# Stepwise edits to a minibinder against a DUF4325 domain-containing protein

The target is a DUF4325 domain-containing protein from Prevotellaceae.

Target sequence: MATIKINDHITLNQGITSEEGEPIYKLIVDSLSKNEDVTLDFKDVTFLTTAFLNVVIGTLYKDYTSEQLQSKLHVQNINDETAARIKKVTTNAKAFYENEAKFNEAVDSSIYGNM

Starting minibinder sequence: SRRVRRRRRAFYRRAREINREHPGIGLVVLPLSEEDDDVDYVAVIRDGERRFFFFNLDLPNALLELELLVRELVRAR

In silico complex, binder last:
């Protein structure tokens, strides 16, 4: 069991940027690669963006199933607002990675075929 | 929802302005669902690399979060 204190990786008790989330994401993947449970501790965190949570949690759905993550990834010390944000991020990530090729084609069409 | 549609219009308008102000960012906004759904996402294109960020228009801070992401991307360039 590994415990990652979110507040150790951010400034001013706020998880704002995607860049701030990358070290946390890497620590989560390291623990999961060892088949270890991991807990994210949000104690004293006062503000979080969806972009931050997307990098930390959402990108995990690229390589791990929802069943794996529900079993191994745990969160502590979150309020109702943060719980709702995490649920939105996980729901969006599941939808995106289940259809990743479709979304990449739509982006390609937007850039190269039809501005 | 009428409130969500209004926020969606403002969000797309702002995304277009950002692309004009910062042409290197290449912001593409796509819905995650074809239904009248409250969830959108943003694909960010930098130097051929793609990163995907989700924005939830039923949450009150979607425009603020878009501005924060753009600020991060501009500073990283």
């Amino acid at each position: 069991m590994a415990t990652i204190k979110i507040n150790d990786h951010i400034t001013l008790n706020q998880g704002i940027t995607s860049e701030e989330g990358e070290p946390i994401y890497k620590l989560i993947v390291d623990s999961l690669s060892k088949n270890e449970d991991v807990t994210l501790d949000f104690k004293d965190v006062t503000f979080l963006t969806t972009a931050f949570l997307n990098v930390v949690i959402g990108t995990l759905y690229k390589d791990y199933t929802s069943e794996q993550l529900q079993s191994k990834l745990h969160v502590q010390n979150i309020n109702d607002e943060t719980a709702a944000r995490i649920k939105k991020v996980t729901t969006n990530a599941k939808a995106f990675y289940e259809n990743e090729a479709k979304f990449n084609e739509a982006v390609d069409s937007s850039i190269y075929g039809n501005m | 929802s009428r409130r969500v549609r209004r926020r969606r219009r403002a969000f797309y308008r702002r995304a277009r302005e950002i692309n004009r102000e910062h042409p290197g960012i290449g912001l593409v906004v796509l819905p995650l669902s074809e239904e009248d759904d409250d969830v959108d996402y943003v694909a960010v294109i930098r130097d051929g690399e793609r990163r995907f960020f989700f924005f939830n228009l039923d949450l009150p801070n979607a425009l603020l979060e878009l501005e924060l992401l753009v600020r991060e991307l501009v500073r990283a360039r």

All structures and binding outcomes described here are computational predictions, and none has been measured experimentally.

## Step 1: arginine in place of Glu65

With arginine in place of the binder's Glu65, contact with the target is expected to weaken greatly. The glutamate, on the second helix, rests against target Thr49 and Thr50, hydrogen-bonds to the backbone and side chain of Thr50, and forms a salt bridge with target Arg85. The variant cannot be placed reliably on the target. A likely cause is that arginine removes the hydrogen-bond acceptors and brings a positive charge toward Arg85. The starting design remains the incumbent, the best design so far.

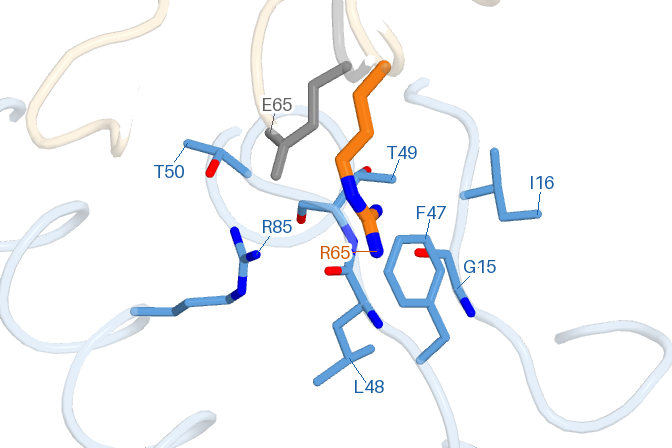
Arginine (orange) in place of Glu65 (gray), overlaid on the earlier pose, with target residues including Thr49, Thr50 and Arg85 in blue. Dashes in these pictures mark polar contacts in a single prediction; a bond that most other predictions lack is treated as absent in the text.

## Step 2: glutamate in place of Leu59

In a word, the prediction for glutamate in place of Leu59 is better. In this binder loop, leucine only grazes target Arg85, whereas glutamate forms a salt bridge with target Lys88. An acid plausibly suits this basic patch better than a hydrocarbon does. Elsewhere, binder Tyr41 gains a hydrogen bond to the backbone of target Phe103, and binder Arg51 pairs with target Glu22. The variant becomes the incumbent.

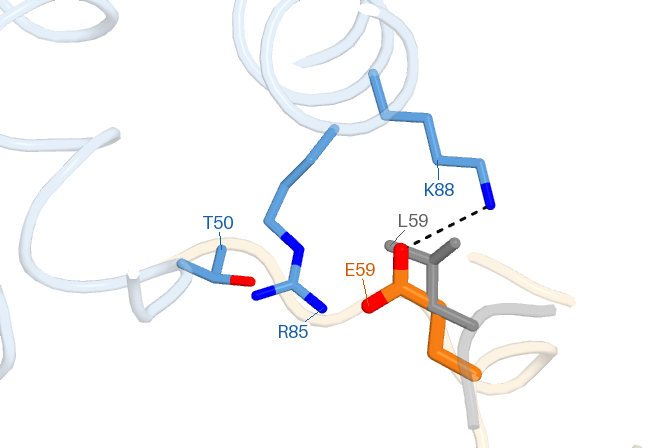
Glutamate in place of Leu59, with target Thr50, Arg85 and Lys88.

## Step 3: glutamate in place of Arg2

The variant with glutamate in place of Arg2, set against the incumbent, is predicted to be a roughly equivalent binder. Neither side chain engages the target consistently from this site on the binder's first helix, which probably explains why a charge reversal matters so little. The edit is not kept.

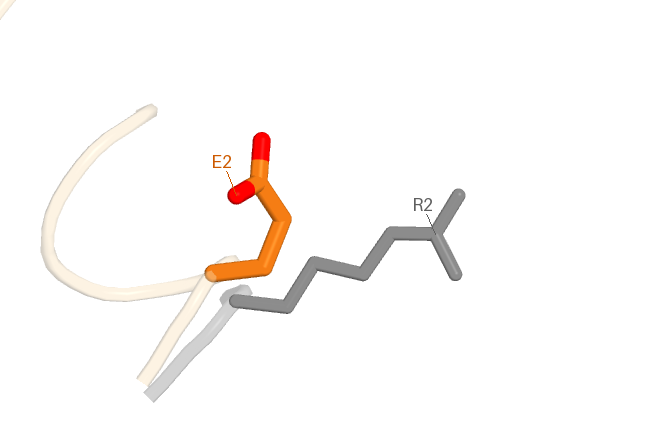
Glutamate in place of Arg2, with no target residue near enough to draw.

## Step 4: phenylalanine in place of Tyr41, proline in place of Phe54

With phenylalanine in place of Tyr41 and proline in place of Phe54, modelled binding is weaker than in the incumbent. Phe54, on the binder's third strand, lies against target Asn54, Asn92, Ala93 and Phe96, while proline reaches only target Thr50 and Asn54. On the second strand, removing the hydroxyl of Tyr41 eliminates its hydrogen bond to the backbone of target Phe103, and the ring moves from Phe103 toward Asn92. Either edit could contribute, and both are dropped.

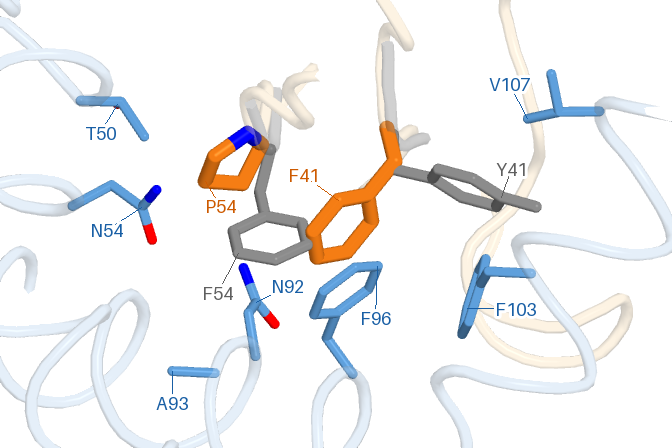
Proline in place of Phe54 and phenylalanine in place of Tyr41, with target Asn54, Asn92, Phe96 and Phe103.

## Step 5: arginine in place of Glu65, alongside Glu59

Arginine in place of Glu65, now applied to the binder carrying Glu59, is classed as strongly lowering predicted affinity. Again no reliable bound arrangement emerges. The added acid in the loop apparently cannot make up for the bonds that Glu65 forms with target Thr50 and Arg85. The incumbent stands.

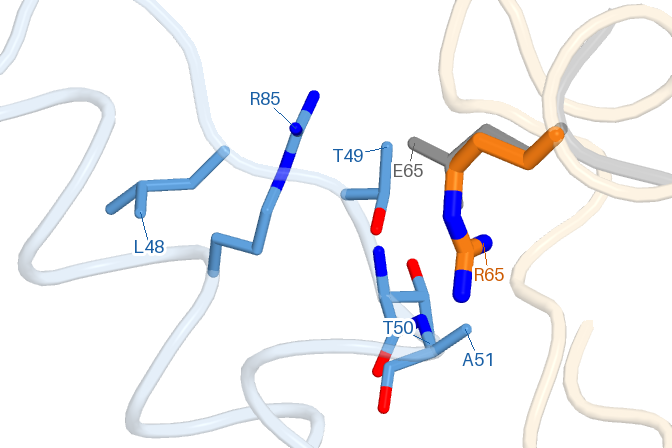
Arginine in place of Glu65, overlaid on the earlier pose, with target Thr49, Thr50 and Arg85.

## Step 6: glutamine in place of Phe53

When glutamine is modelled in place of Phe53, the complex is destabilized. The phenylalanine, on the binder's third strand, covers target Ser18 and Ala51. Glutamine instead touches target Phe96 and hydrogen-bonds to target Tyr97 and, through its backbone, target Asn54. The binder shifts, so that its Asp40 gains bonds to target Lys88 and Asn92 while its Tyr41 loses the bond to target Phe103. The new polar contacts seem a poor exchange for the ring's fit, and Phe53 stays.

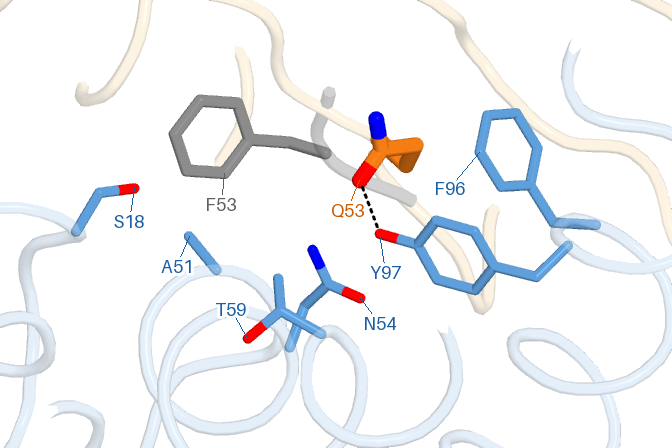
Glutamine in place of Phe53, with target Ser18, Ala51, Asn54, Phe96 and Tyr97.

## Step 7: glutamine in place of Gly26, tyrosine in place of Phe55

With glutamine in place of Gly26 and tyrosine in place of Phe55, contact with the target is expected to strengthen greatly. Neither original residue touches the target consistently. Gln26, on the binder's first strand, now reaches target Ile111, and Tyr55, on the third, meets target Thr50. The backbone hydrogen bond to target Asn54 passes from binder Phe52 to Phe54, while binder Ile45 and Asp58 lose their links to target Ile111 and Lys88, respectively. Recruiting idle positions plausibly helps, although the effects of the two edits cannot be separated. Both enter the incumbent.

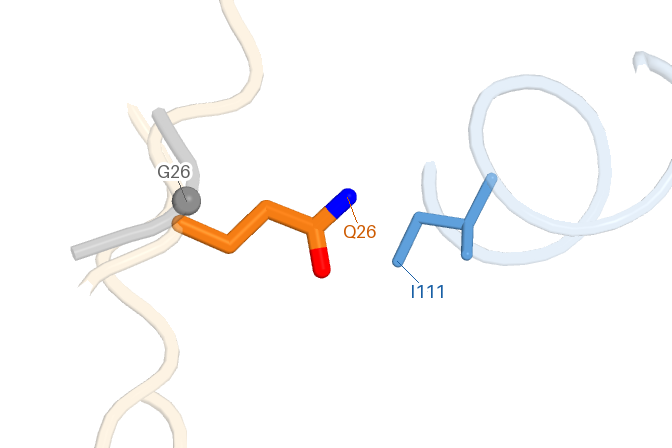
Glutamine in place of Gly26, with target Ile111.

## Step 8: proline in place of Phe54

The predicted result of proline in place of Phe54 alone is, in a word, worse. The binder position gives up target Asn92, Ala93 and Phe96, as in step 4, and also loses its backbone hydrogen bond to target Asn54. Binder Gln26 and Val28 both leave target Ile111. Proline has no aromatic ring or amide hydrogen and fits strands poorly, all of which may contribute. The edit is discarded.

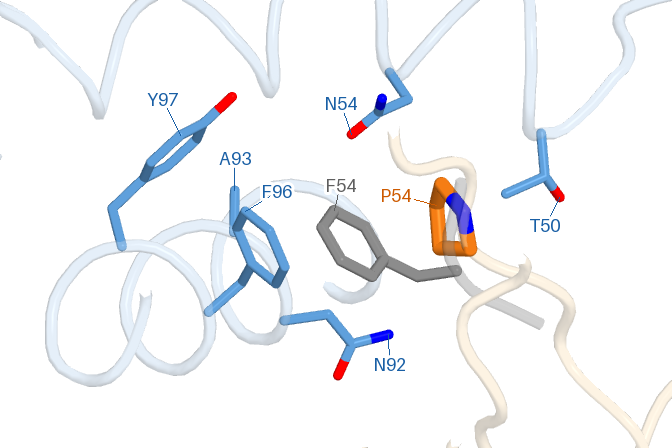
Proline in place of Phe54, with target Thr50, Asn54, Asn92, Ala93 and Phe96.

## Step 9: tyrosine in place of Asn56

Set against the incumbent, the variant with tyrosine in place of Asn56 is predicted to be a far weaker binder. Asn56, on the binder's third strand, touches target Lys88 and hydrogen-bonds to target Asn92. Tyrosine keeps both interactions, reaches target Thr50 and Val89, and bonds to the backbone of Lys88 and Val89. However, binder Phe54 loses its backbone bond to target Asn54, and binder Tyr55 leaves Thr50. The bulky ring may gain its contacts by displacing its neighbours. Asn56 is retained.

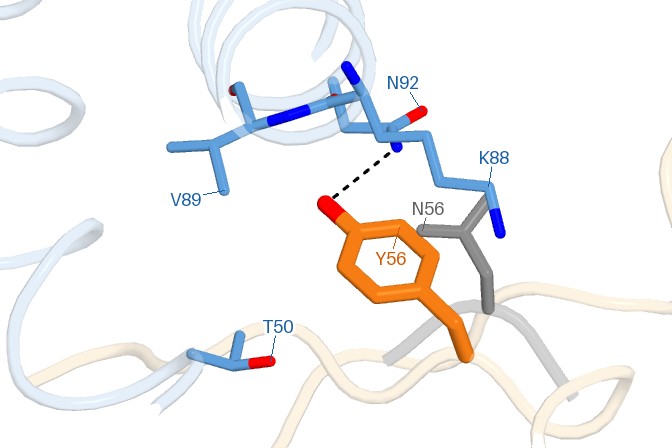
Tyrosine in place of Asn56, with target Thr50, Lys88, Val89 and Asn92.

## Step 10: isoleucine in place of Leu32, glutamine in place of Phe52

With isoleucine in place of Leu32 and glutamine in place of Phe52, computed binding is much weaker than in the incumbent. Leu32, in a binder loop, sits against target Asn92, Phe96 and Phe103, and isoleucine trades Phe96 for target Ala95. On the binder's third strand, Gln52 still touches Phe96, but with a polar amide instead of a ring. Poorer hydrophobic cover of Phe96 is a possible cause, to which either edit could contribute. Neither is kept.

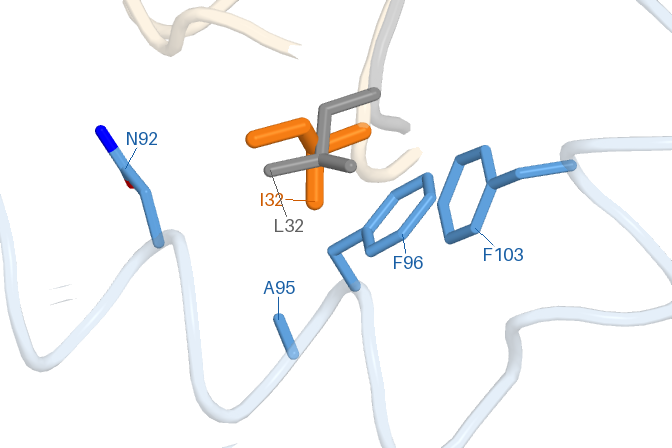
Isoleucine in place of Leu32, with target Asn92, Ala95, Phe96 and Phe103.

## Step 11: leucine in place of Arg71

Leucine in place of Arg71 is classed as roughly preserving predicted affinity. Although the binder's second helix contributes to the interface, neither residue makes a lasting target contact here, so the lost charge presumably matters little. The incumbent is unchanged.

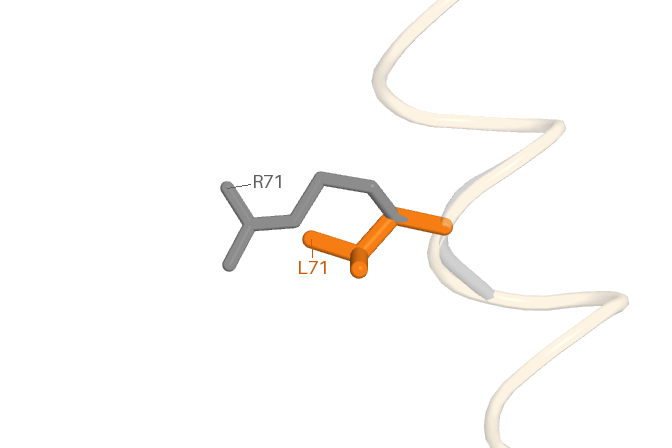
Leucine in place of Arg71, with no target residue within drawing range.

## Step 12: glutamate in place of Ala43

Glutamate in place of Ala43 severely destabilizes the modelled complex. The alanine, on the binder's second strand, nestles against target Val107, whereas glutamate finds no stable partner. Binder Arg50 also loses its hydrogen bonds to target Asn104, and binder Val39 leaves target Asn92. This hydrophobic contact probably cannot accommodate a longer, charged side chain. Ala43 stays.

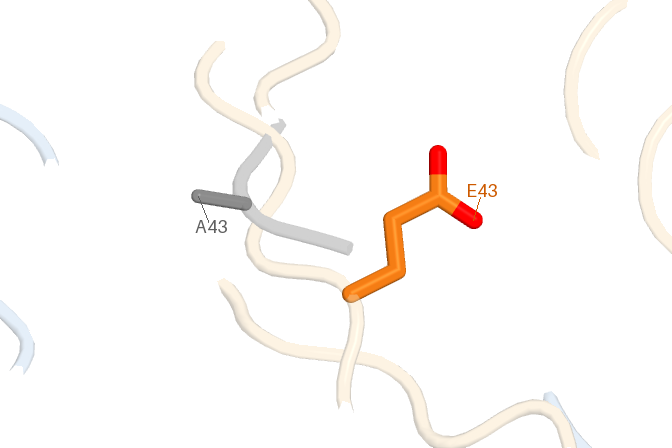
Glutamate in place of Ala43, with the earlier binder overlaid on the new pose and no target residue near enough to draw.

## Step 13: arginine in place of Glu49, proline in place of Phe54

With arginine in place of Glu49 and proline in place of Phe54, contact with the target is expected to weaken. Position 49, on the binder's third strand, has no persistent target partner before or after. Proline reproduces the losses of step 8, including the backbone bond to target Asn54 and the contacts with target Asn92, Ala93 and Phe96, so it is probably the main cause. Both edits are dropped.

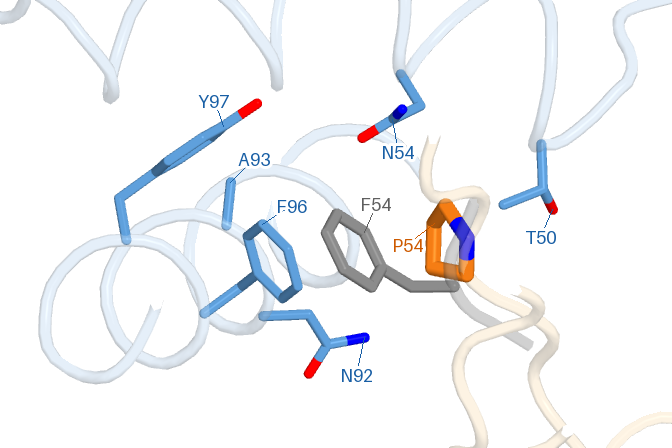
Proline in place of Phe54, with target Thr50, Asn54, Asn92, Ala93 and Phe96.

## Step 14: phenylalanine in place of Asn56 and Arg75

In short, the prediction for phenylalanine in place of both Asn56 and Arg75 is much worse. Binder Phe56 touches target Thr50, Lys88 and Val89, but its ring cannot hydrogen-bond to target Asn92. As with tyrosine, binder Phe54 loses its backbone bond and Tyr55 its target contact, again suggesting that a ring here unsettles the strand. The second-helix edit removes only a glancing contact between Arg75 and target Thr17, though its effect is not isolated. The incumbent stands.

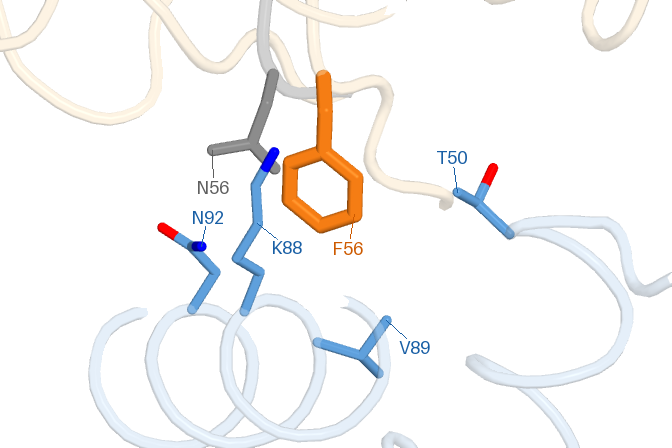
Phenylalanine in place of Asn56, with target Thr50, Lys88, Val89 and Asn92.

## Step 15: phenylalanine in place of Arg50, tyrosine in place of Glu65

The variant with phenylalanine in place of Arg50 and tyrosine in place of Glu65 is predicted to be a much weaker binder than the incumbent. Arg50, on the binder's third strand, hydrogen-bonds to target Asn104, lies along target Val107 and forms a salt bridge with target Asp108. Phenylalanine merely touches Asn104. Binder Tyr65 rests on target Phe47 and Thr49 but lacks the glutamate's bonds to target Thr50 and Arg85. Both polar networks disappear together, so their shares are unknown. Neither edit is retained.

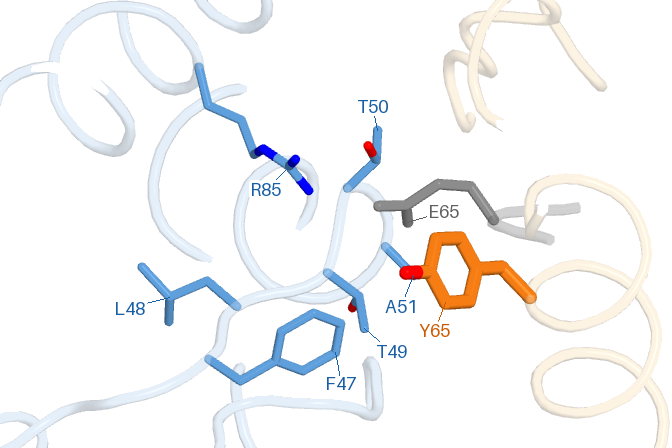
Tyrosine in place of Glu65, with target Phe47, Thr49, Thr50 and Arg85.

## Step 16: phenylalanine in place of Leu32, asparagine in place of Phe53

With phenylalanine in place of Leu32 and asparagine in place of Phe53, predicted binding is far weaker than in the incumbent. Binder Phe32 keeps the leucine's partners and adds target Ala95. Binder Asn53 only brushes target Ala51, where the ring also covered target Ser18 and Val55. Binder Val39 and Tyr41 lose hold of target Asn92 and Phe96, respectively. The missing ring is a plausible cause given step 6, but crowding at the loop may contribute. Both edits are discarded.

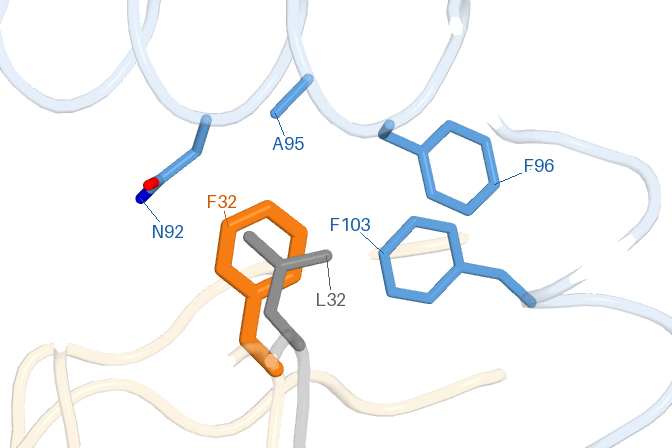
Phenylalanine in place of Leu32, with target Asn92, Ala95, Phe96 and Phe103.

## Step 17: leucine in place of Phe52

Leucine in place of the binder's Phe52 is classed as sharply lowering predicted affinity. Both side chains touch target Phe96. Binder Arg50 loses its bond to the backbone of target Asn104, while binder Ile45 and Asp58 regain target Ile111 and Lys88, respectively. These changes do not explain so large a drop. Together with step 10, the result suggests that an aromatic ring matters opposite Phe96. Phe52 stays.

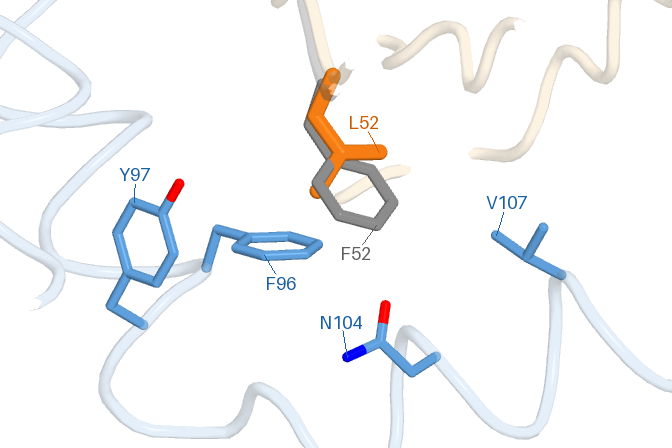
Leucine in place of Phe52, with target Phe96, Tyr97, Asn104 and Val107.

## Step 18: phenylalanine in place of Leu32, tyrosine in place of Phe53

When phenylalanine is modelled in place of Leu32 and tyrosine in place of Phe53, the complex is greatly destabilized. Binder Tyr53 still covers target Ser18 and Ala51 and hydrogen-bonds to Ser18, but it misses target Val55, and binder Arg51 loses its own bond to Ser18. Binder Phe32 again adds target Ala95, and Val39 and Tyr41 suffer the same losses as in step 16. That recurrence hints at crowding by Phe32, although neither edit is tested alone. The incumbent is unchanged.

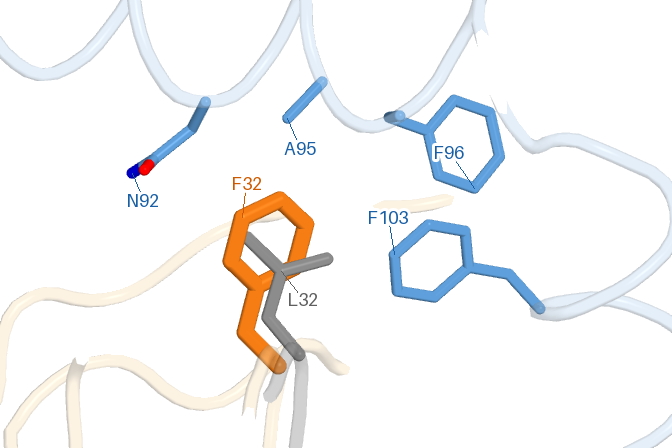
Phenylalanine in place of Leu32, beside target Asn92, Ala95, Phe96 and Phe103.

## Step 19: tryptophan in place of Gln26, isoleucine in place of Phe53

With tryptophan in place of Gln26 and isoleucine in place of Phe53, contact with the target is expected to weaken greatly. Binder Trp26 keeps the contact with target Ile111. Binder Ile53 retains target Ala51 but exchanges target Ser18 and Val55 for Thr50. Hydrogen bonds from binder Phe54 to target Asn54 and from binder Glu72 to Ser18 are lost. Position 53 may need shape as well as hydrophobicity, although tryptophan could share responsibility. Neither edit is kept.

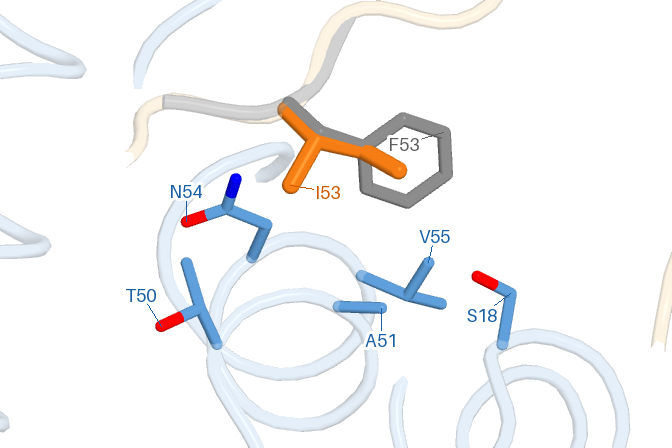
Isoleucine in place of Phe53, with target Ser18, Thr50, Ala51, Asn54 and Val55.

## The final design and what the predictions favor

The best design comes from step 7 and carries glutamine in place of Gly26, tyrosine in place of Phe55 and glutamate in place of Leu59. It is predicted to bind far better than the starting design, and its interface is modelled with confidence.

Final sequence: SRRVRRRRRAFYRRAREINREHPGIQLVVLPLSEEDDDVDYVAVIRDGERRFFFYNLDEPNALLELELLVRELVRAR

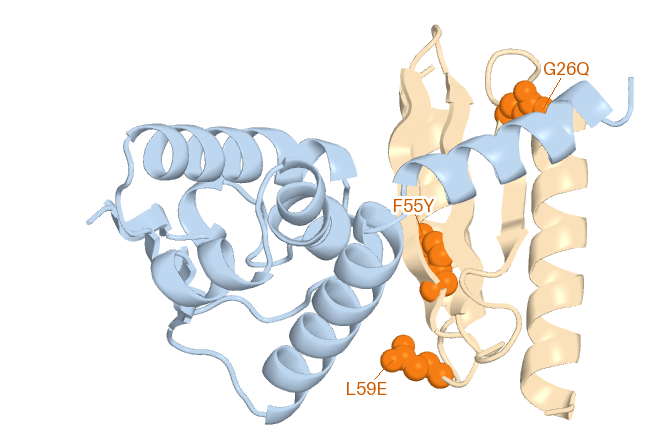
The final complex, with the target in pale blue, the binder in pale orange and side chains that differ from the start as orange spheres.

The predictions favor a binder whose third strand carries a run of phenylalanines: Phe52 against target Phe96, Phe53 over target Ser18, Ala51 and Val55, and Phe54 against target Asn92, Ala93 and Phe96, with a backbone bond to target Asn54. Binder Val28, Leu30, Leu32, Tyr41 and a small Ala43 extend this largely hydrophobic surface along the target from Phe96 to Ile111. Binder Gln26 and Tyr55 are favored as a pair.

Around that core, the predictions favor complementary polar groups. Binder Glu65 meets target Thr50 and Arg85, binder Glu59 meets target Lys88, binder Arg50 meets target Asn104 and Asp108, and the binder's compact Asn56 meets target Asn92. Single edits argue against arginine at binder position 65, glutamate at 43, leucine at 52, glutamine at 53, proline at 54 and a bulky ring at 56. The edits at positions 2 and 71, which lack target partners, make little difference, and extra contacts appear not to help when they disturb the strand's existing fit.